Researcher: The target is a putative phage-associated protein from Pseudomonadota, possibly just one domain of it. Its sequence is: MIDGQPITLGGREFVAPPVPFSCMRRFADVFEGRATPTVEVMADIVFAALKRNYPDLDQKVFEDECLDVGNLNLAFRAVMQASSAREAAPSGEA

The starting binder is an antibody Fv: VH: EVQLVESGGGLVQPGGSLRLSCAASGFTISSYSIHWVRQAPGKGLEWIGEIYAEYNYKNVHEKFKDRFTISVDKAKNSAYLQMNSLRAEDTAVYYCTREGEGLFLRFALDVWGQGTLVTVSS VL: DIQLTQSPSSLSASVGDRVTITCRASESYFGILPHFIQWYQQKPGKAPKLLIYALSSLQSGVPSRFSGSGSGTDFTLTISSLQPEDFATYYCQQLLFGGTFGQGTKLEIK

Structure prediction before any mutation:
């Protein structure tokens, strides 16, 4: 499991890792500041990050049972915090 | 009407402890992220940390993590800031504040209490 | 930690002047940060008041003379025609990467 920010969504506990590079490429316009993220884009970013630690996580189930309008901001912040707080540590360090 | 009211400030000696309260009215405190922010006399705003009780989330700045604890009592609809090992530099007005409603206002602090003064003096 | 540095630290201006206050982030973190920048006004002895959220959106009840803009690591608050009631200290802030306030800009009216 990749280190990250602990968060509880829909009564389930997650560790939110940094966004994967493929996610940054898919949403390059958002990550480069050319576009404001929409609700759908924020949810997609959160899911892409969590999928790294939870490979069996189904997106429709996650969005139906874990995310809601009250916690999307918290989930997005956790993923962004994990992405920004990550040091340039060598592989194999905690 | 949505309100936050801080209480529990006062004079305390260095090394002492103090618990500040933040009473919420007009909304359920555990359904929002609640933040503590302080301001030393004549100085700027300093973020201490946050708690979002419904989602078991806390984030306290590393500067305060070993001395300050944030908690929520759902039954009393209140948040608390427990401060231990207090120092003179902890003298400040302490505010509790709430994130707003809606997608982007949930990244902003739109409801503020009036603050409570903590003085740490030898 | 992300740091927000405001300039100037203080500023004097006359009623009717256009005033610009700047806020600079220490890191650009993907370029996403601008959409999550807030500005607060604080008058002496009072709690801060939210003016602008999401870079440029005015909070309810805030006069249209206030505006926010920016990109990358550089953000600005502009008061298009300064009024006597705008004498205050202004803070930029973000909550995306932990919580951070700028150190503040004190606006004095001559």
């Amino acid at each position: 499991m990749i280190d990250g920010q602990p968060i509880t969504l829909g009564g389930r506990e997650f560790v939110a890792p940094p966004v994967p590079f493929s996610c940054m490429r898919r949403f390059a316009d958002v990550f480069e500041g050319r576009a404001t993220p929409t609700v759908e884009v924020m949810a997609d970013i959160v899911f892409a990050a969590l999928k790294r630690n939870y490979p069996d996580l189904d997106q429709k189930v996650f969005e139906d049972e874990c995310l809601d309008v009250g916690n999307l901001n918290l989930a997005f912040r956790a993923v962004m915090q994990a992405s920004s707080a990550r040091e340039a540590a060598p592989s194999g360090e905690a | 009407e949505v309100q936050l009211v801080e209480s529990g400030g006062g004079l305390v000696q260095p090394g002492g402890s103090l618990r500040l309260s933040c009473a919420a009215s007009g909304f359920t405190i555990s359904s929002y992220s609640i933040h503590w922010v302080r301001q030393a006399p004549g100085k700027g705003l300093e973020w201490i940390g946050e708690i979002y009780a419904e989602y078991n989330y806390k984030n306290v700045h590393e500067k305060f993590k070993d001395r300050f604890t944030i908690s929520v009592d759902k039954a009393k609809n209140s948040a608390y800031l427990q401060m231990n090992s207090l120092r003179a530099e902890d003298t400040a007005v302490y505010y509790c504040t709430r994130e707003g409603e809606g997608l982007f206002l949930r990244f902003a602090l739109d409801v503020w209490g009036q603050g409570t003064l903590v003085t740490v003096s030898s | 930690d992300i740091q927000l540095t405001q300039s100037p630290s203080s500023l004097s201006a006359s009623v009717g002047d256009r005033v610009t206050i700047t806020c600079r982030a220490s890191e650009s973190y993907f370029g996403i940060l601008p959409h999550f920048i807030q500005w607060y006004q604080q008058k002496p002895g009072k709690a801060p008041k939210l003016l602008i959220y999401a870079l440029s959106s005015l909070q309810s009840g805030v006069p249209s003379r206030f505006s926010g803009s920016g990109s990358g690591t550089d953000f600005t608050l502009t008061i298009s025609s300064l009024q006597p009631e705008d004498f205050a200290t202004y803070y930029c802030q973000q909550l995306l990467f932990g919580g951070t306030f700028g150190q503040g800009t004190k606006l004095e009216i001559k």

Where does it sit?

Modeller: Mainly against the target's helices, around Phe31, Met42 and the stretch from Asn73 to Ser84. Binder residues carry H: or L: for the heavy or light chain, target residues have no prefix, and numbering is sequential along each chain. All structures and outcomes here are computed predictions and may not reflect real binding.

Researcher: Call the best design so far the parent sequence. Is H:Glu50→Arg with L:Gly98→Arg predicted to be an improvement or a regression?

Modeller: A large regression. H:Glu50, in CDR-H2, forms a salt bridge with Arg77, and L:Gly98, in CDR-L3, grazes Gln81. The variant cannot be placed reliably, so its contacts are unknown. Facing Arg77 with another positive charge is plausibly repulsive, though crowding at L:98 could also contribute.

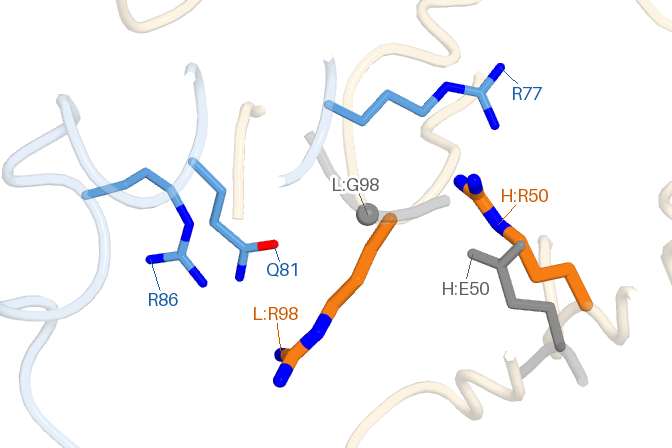
H:Glu50→Arg and L:Gly98→Arg near Arg77, Gln81 and Arg86, with old side chains gray, new ones orange and target residues blue. Each close-up shows one of several predicted models, with close polar atoms joined by dashes; only those that persist from model to model count as bonds in the text.

Researcher: Is H:Glu50→Asp with L:Ile32→Trp neutral for predicted binding?

Modeller: No, it's detrimental. Aspartate keeps the charge but is shorter, and the Arg77 salt bridge disappears. In CDR-L1, tryptophan retains isoleucine's contacts with Val30, Phe76 and Met80 and adds Phe31, Pro37 and Ile45, yet hydrogen bonds from H:Tyr52 and H:Glu99 are lost. Either insufficient reach or excess bulk could be responsible.

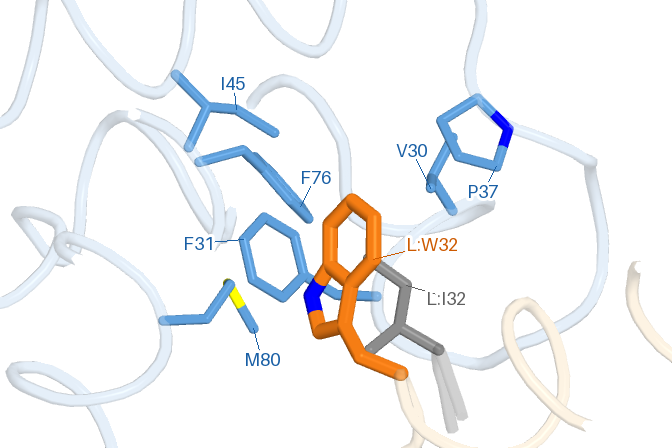
L:Ile32→Trp among Val30, Phe31, Phe76 and Met80.

Researcher: What is the expected effect of L:Pro34→Lys?

Modeller: It is expected to enhance binding. This CDR-L1 proline makes no lasting contact, whereas lysine hydrogen-bonds to the backbone of Gly33. Nearby, L:Ile32 gains a backbone hydrogen bond with Phe31. Removing proline's rigid ring may let the loop settle against the target. The replacement joins the parent sequence.

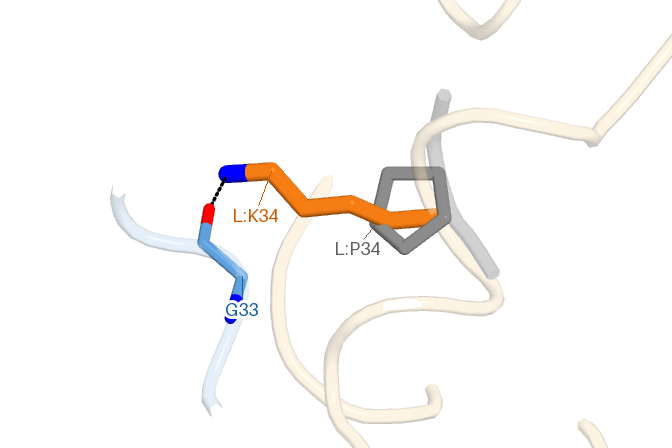
L:Pro34→Lys beside Gly33.

Researcher: After H:Tyr55→Leu and L:Phe97→Val, how well is the binder predicted to bind?

Modeller: Probably less well than before. Leucine, in CDR-H2, keeps Asn71 and Leu74 and gains a backbone hydrogen bond with Thr8, but loses tyrosine's hydrogen bond to Asp68 and its contact with Gly70. Valine, in CDR-L3, still meets Met80 and Ser84 and adds Gln81. Smaller side chains may cover these surfaces less fully, but their effects can't be separated.

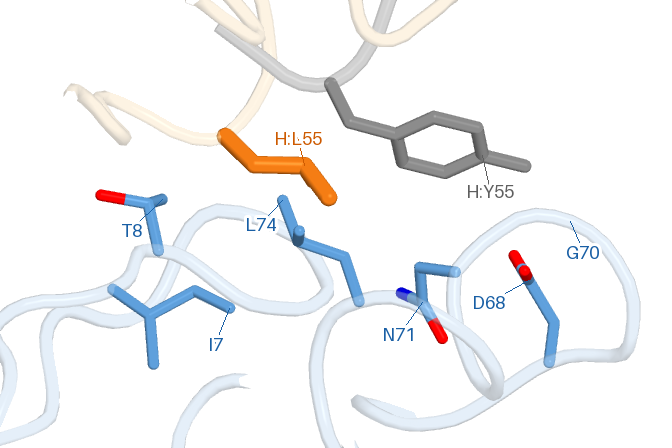
H:Tyr55→Leu with Thr8, Asp68, Asn71 and Leu74.

Researcher: Does H:Arg106→Lys with L:Tyr29→Arg compromise predicted binding?

Modeller: No, it's an improvement, and both are kept. Lysine rests against Asn73 from CDR-H3, as arginine did, while CDR-L1 position 29 leaves Ser84 and only brushes Phe31. Elsewhere, H:Tyr57 gains Gln5 and Ala78, and H:Lys58 bonds through its backbone to Gln5, although the hydrogen bonds to Asp68 from H:Tyr55 and to Asn73 from H:Glu99 go. The benefit may come from this shift toward the target's N-terminal strand.

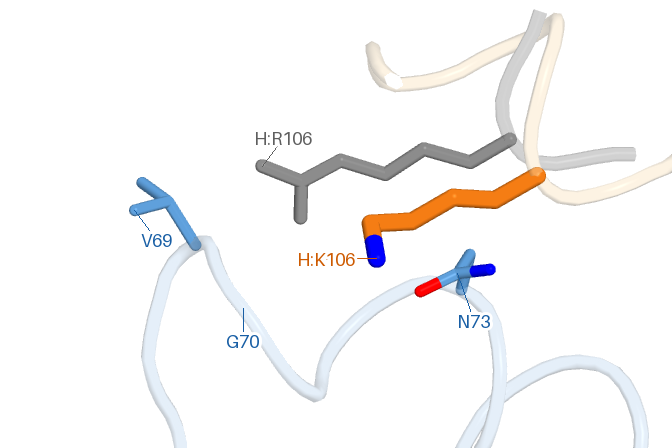
H:Arg106→Lys near Val69, Gly70 and Asn73.

Researcher: Is L:Arg29→Met a predicted improvement or regression?

Modeller: A regression. Methionine lies against Ser83 and Ser84, making more contact than arginine does. However, H:Tyr55 returns to Asp68 and loses its backbone bond with Thr8, and H:Tyr57 leaves Gln5 and Ala78. That partly reverses the previous shift, suggesting that the strand contacts are worth more than this local gain.

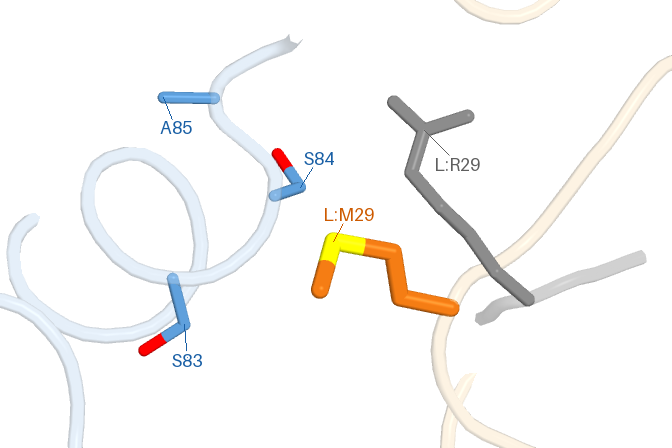
L:Arg29→Met near Ser83, Ser84 and Ala85, with the old binder laid onto the new pose.

Researcher: Is L:Ile32→Tyr with L:Phe97→Leu expected to be neutral?

Modeller: No, it's strongly detrimental. Tyrosine still touches Phe31 and Met80 but loses Val30 and the backbone bond with Phe31. Leucine keeps Ser84 but loses Met80, and neighboring L:Leu96 comes away from Phe76. Together they appear to loosen the light chain's fit to this hydrophobic patch.

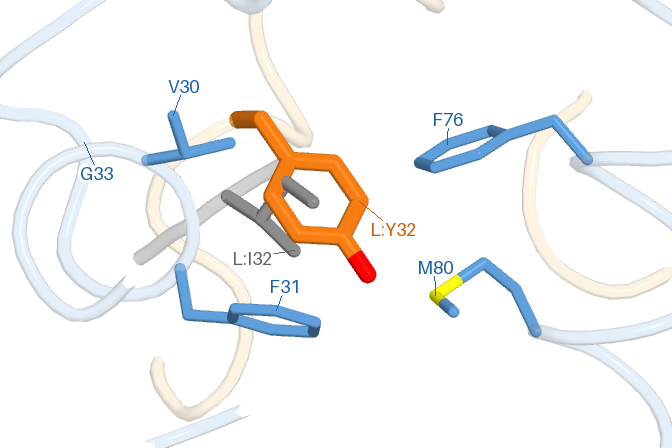
L:Ile32→Tyr with Val30, Phe31, Phe76 and Met80.

Researcher: What effect is expected from H:Tyr57→Met with L:Gly98→Thr?

Modeller: They are expected to diminish binding greatly. The CDR-H2 tyrosine spans Gln5 and Ile7 on the strand and Leu74 and Ala78 on the helix; methionine keeps only the helix side. Threonine loses glycine's backbone hydrogen bond to Gln81, and H:Lys58 loses its bond to Gln5. A broad ring may be needed at H:57, and there may be little room for a side chain at L:98.

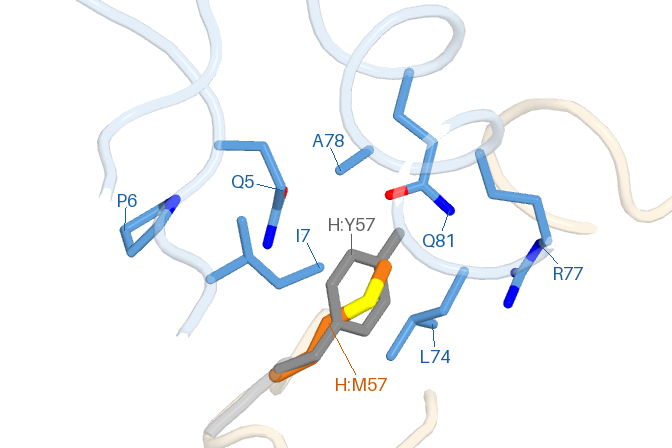
H:Tyr57→Met with Gln5, Ile7, Leu74 and Ala78.

Researcher: After H:Tyr52→Phe and H:Leu103→Gly, how does predicted binding look?

Modeller: Probably better than before, so both enter the parent sequence. Phenylalanine keeps the CDR-H2 contact with Leu74, dropping a hydroxyl that by now has no target partner. In CDR-H3, leucine only skims Val39 and Asn73, and glycine skims just Asn73. Neighboring H:Phe104 gains Pro37, perhaps because the loop is freer, but neither replacement can be credited alone.

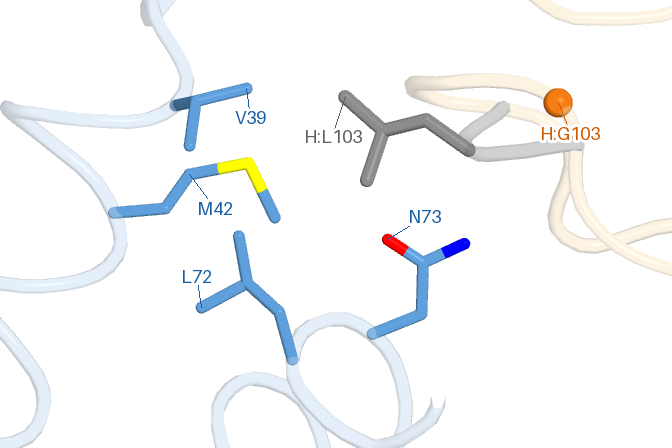
H:Leu103→Gly near Val39, Met42 and Asn73.

Researcher: Does L:His35→Phe compromise predicted binding?

Modeller: No, it matches the parent sequence, which stays unchanged. Both rings lie against Thr36 and Pro37 from CDR-L1, and phenylalanine also reaches Gly33 and Ala35. The extra contact with this target loop brings no evident benefit.

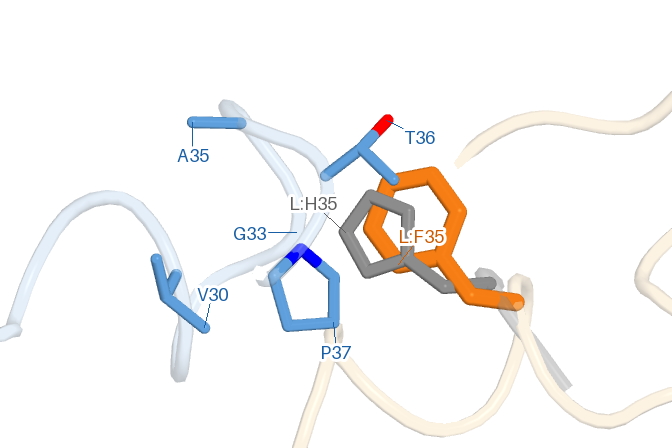
L:His35→Phe along Gly33, Ala35, Thr36 and Pro37.

Researcher: Is L:Leu33→Ile together with L:His35→Phe a predicted improvement or regression?

Modeller: Neither; it performs on par and isn't carried forward. Phenylalanine makes the same contacts as in the previous step. Neither leucine nor isoleucine at L:33 engages the target steadily, which probably explains why moving the side chain's branch changes little.

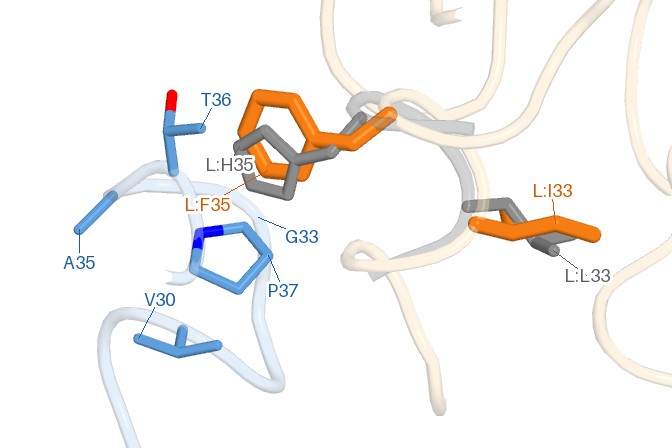
L:Leu33→Ile and L:His35→Phe near Gly33, Ala35, Thr36 and Pro37.

Researcher: Is L:Ser57→Thr neutral as far as predicted binding goes?

Modeller: Yes, neutral, and serine stays. This CDR-L2 position has no lasting target contact with either residue, so the added methyl group has nothing to engage.

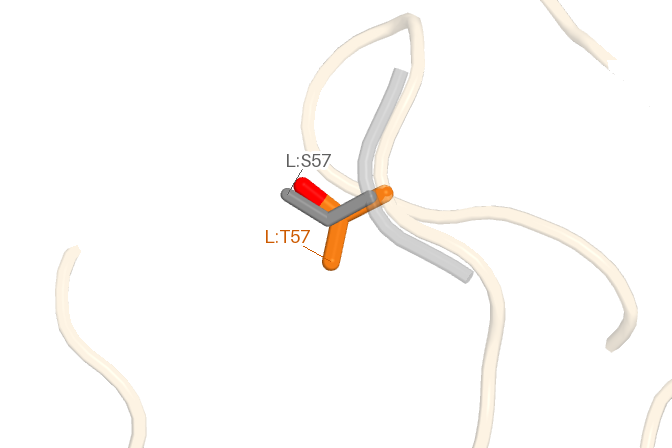
L:Ser57→Thr, with no target residue close enough to draw.

Researcher: What is the expected effect of H:Asn56→Leu with L:Leu95→Asp?

Modeller: They are expected to diminish binding sharply. Leucine stays against Thr8 but cannot make the hydrogen bond that asparagine offers from CDR-H2. Aspartate, in CDR-L3, only grazes Arg77, like the leucine it replaces, and forms no salt bridge. The lost bond and a poorly compensated charge are both plausible costs, though these small contact changes don't fully explain the drop.

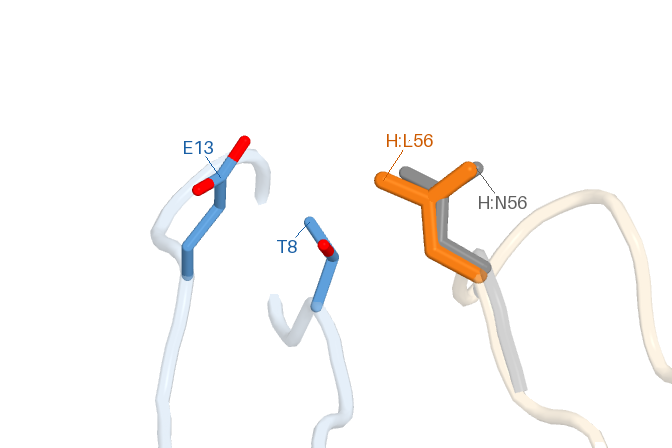
H:Asn56→Leu near Thr8 and Glu13.

Researcher: After H:Phe52→His, how well is it predicted to bind?

Modeller: Probably about as well as before, and phenylalanine stays. Histidine also lies against Leu74, and H:Leu105 picks up Pro37. A smaller, more polar ring apparently covers Leu74 adequately.

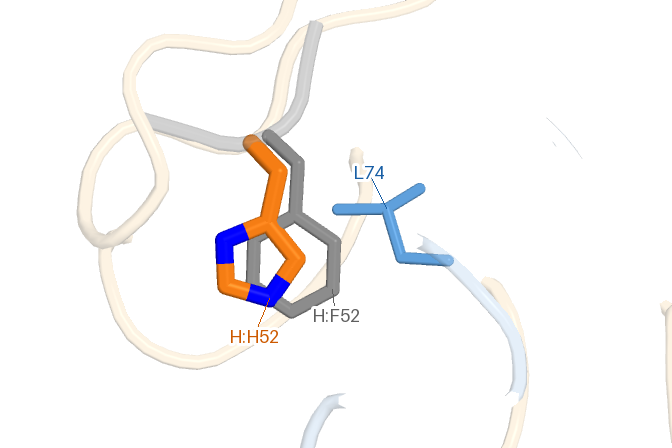
H:Phe52→His beside Leu74.

Researcher: Does H:Phe104→Tyr with L:Gly31→Leu compromise predicted binding?

Modeller: No, it matches the parent sequence, and neither is adopted. Tyrosine keeps Pro37, Thr38 and Val39 and hydrogen-bonds to the Pro37 backbone, but loses Met42. In CDR-L1, glycine's glancing contacts give way to leucine's backbone bond with Phe31 and contact with Glu32. Gains and losses may cancel.

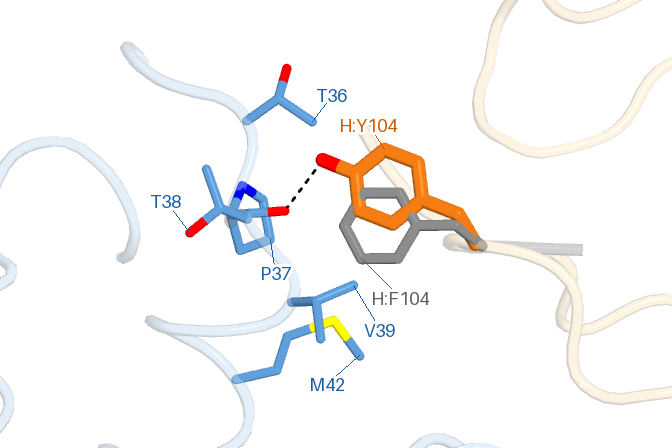
H:Phe104→Tyr with Pro37, Thr38, Val39 and Met42.

Researcher: Is L:Gly31→Lys with L:His35→Phe a predicted improvement or regression?

Modeller: Neither; it performs on par, so the parent sequence stands. Phenylalanine again spreads along the target loop. Lysine, like leucine before it, bonds through its backbone to Phe31 and touches Glu32, with no salt bridge. Side-chain chemistry seems to matter little at L:31.

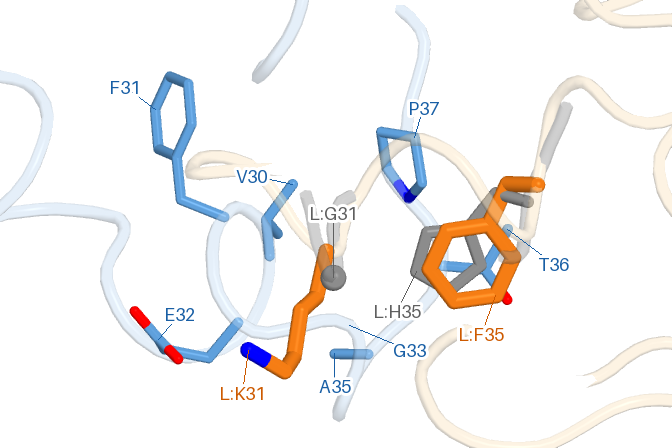
L:Gly31→Lys and L:His35→Phe along Phe31, Glu32, Thr36 and Pro37.

Researcher: Which design comes out best overall?

Modeller: The one carrying L:Pro34→Lys, L:Tyr29→Arg, H:Arg106→Lys, H:Tyr52→Phe and H:Leu103→Gly. It is predicted to bind far better than the start, with a confidently modelled interface. Its sequence is: VH: EVQLVESGGGLVQPGGSLRLSCAASGFTISSYSIHWVRQAPGKGLEWIGEIFAEYNYKNVHEKFKDRFTISVDKAKNSAYLQMNSLRAEDTAVYYCTREGEGGFLKFALDVWGQGTLVTVSS VL: DIQLTQSPSSLSASVGDRVTITCRASESRFGILKHFIQWYQQKPGKAPKLLIYALSSLQSGVPSRFSGSGSGTDFTLTISSLQPEDFATYYCQQLLFGGTFGQGTKLEIK

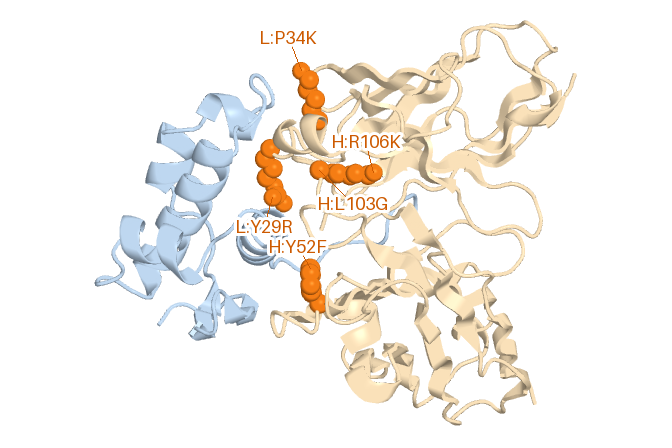
The final complex, with the target pale blue, the binder pale orange and side chains that differ from the start as orange spheres.

Researcher: So what does this target want from a binder?

Modeller: The predictions favor acidic side chains that reach Arg77, supplied by H:Glu50 and H:Glu99, surrounded by well-fitted hydrophobic ones. L:Ile32, L:Phe36, L:Leu96 and L:Phe97 cover the patch of Val30, Phe31, Phe76 and Met80, while H:Phe104 covers Pro37 to Met42 and a ring at H:52 meets Leu74.

They also favor holding the N-terminal strand, with tyrosines at H:55 and H:57 bridging to the helix and H:Asn56 hydrogen-bonding to Thr8. Lysine beats proline at L:34, and arginine beats methionine at L:29. The replacements tried at L:31, L:33, L:35 and L:57 are tolerated without gain.

They argue against shortening or reversing the charge at H:50, large aromatics at L:32, smaller side chains at L:97, any replacement of L:Gly98, aspartate at L:95, and nonpolar replacements at H:55 to H:57. Those warnings come from paired replacements, so each is provisional. Extra contact alone is often not enough to improve predicted binding.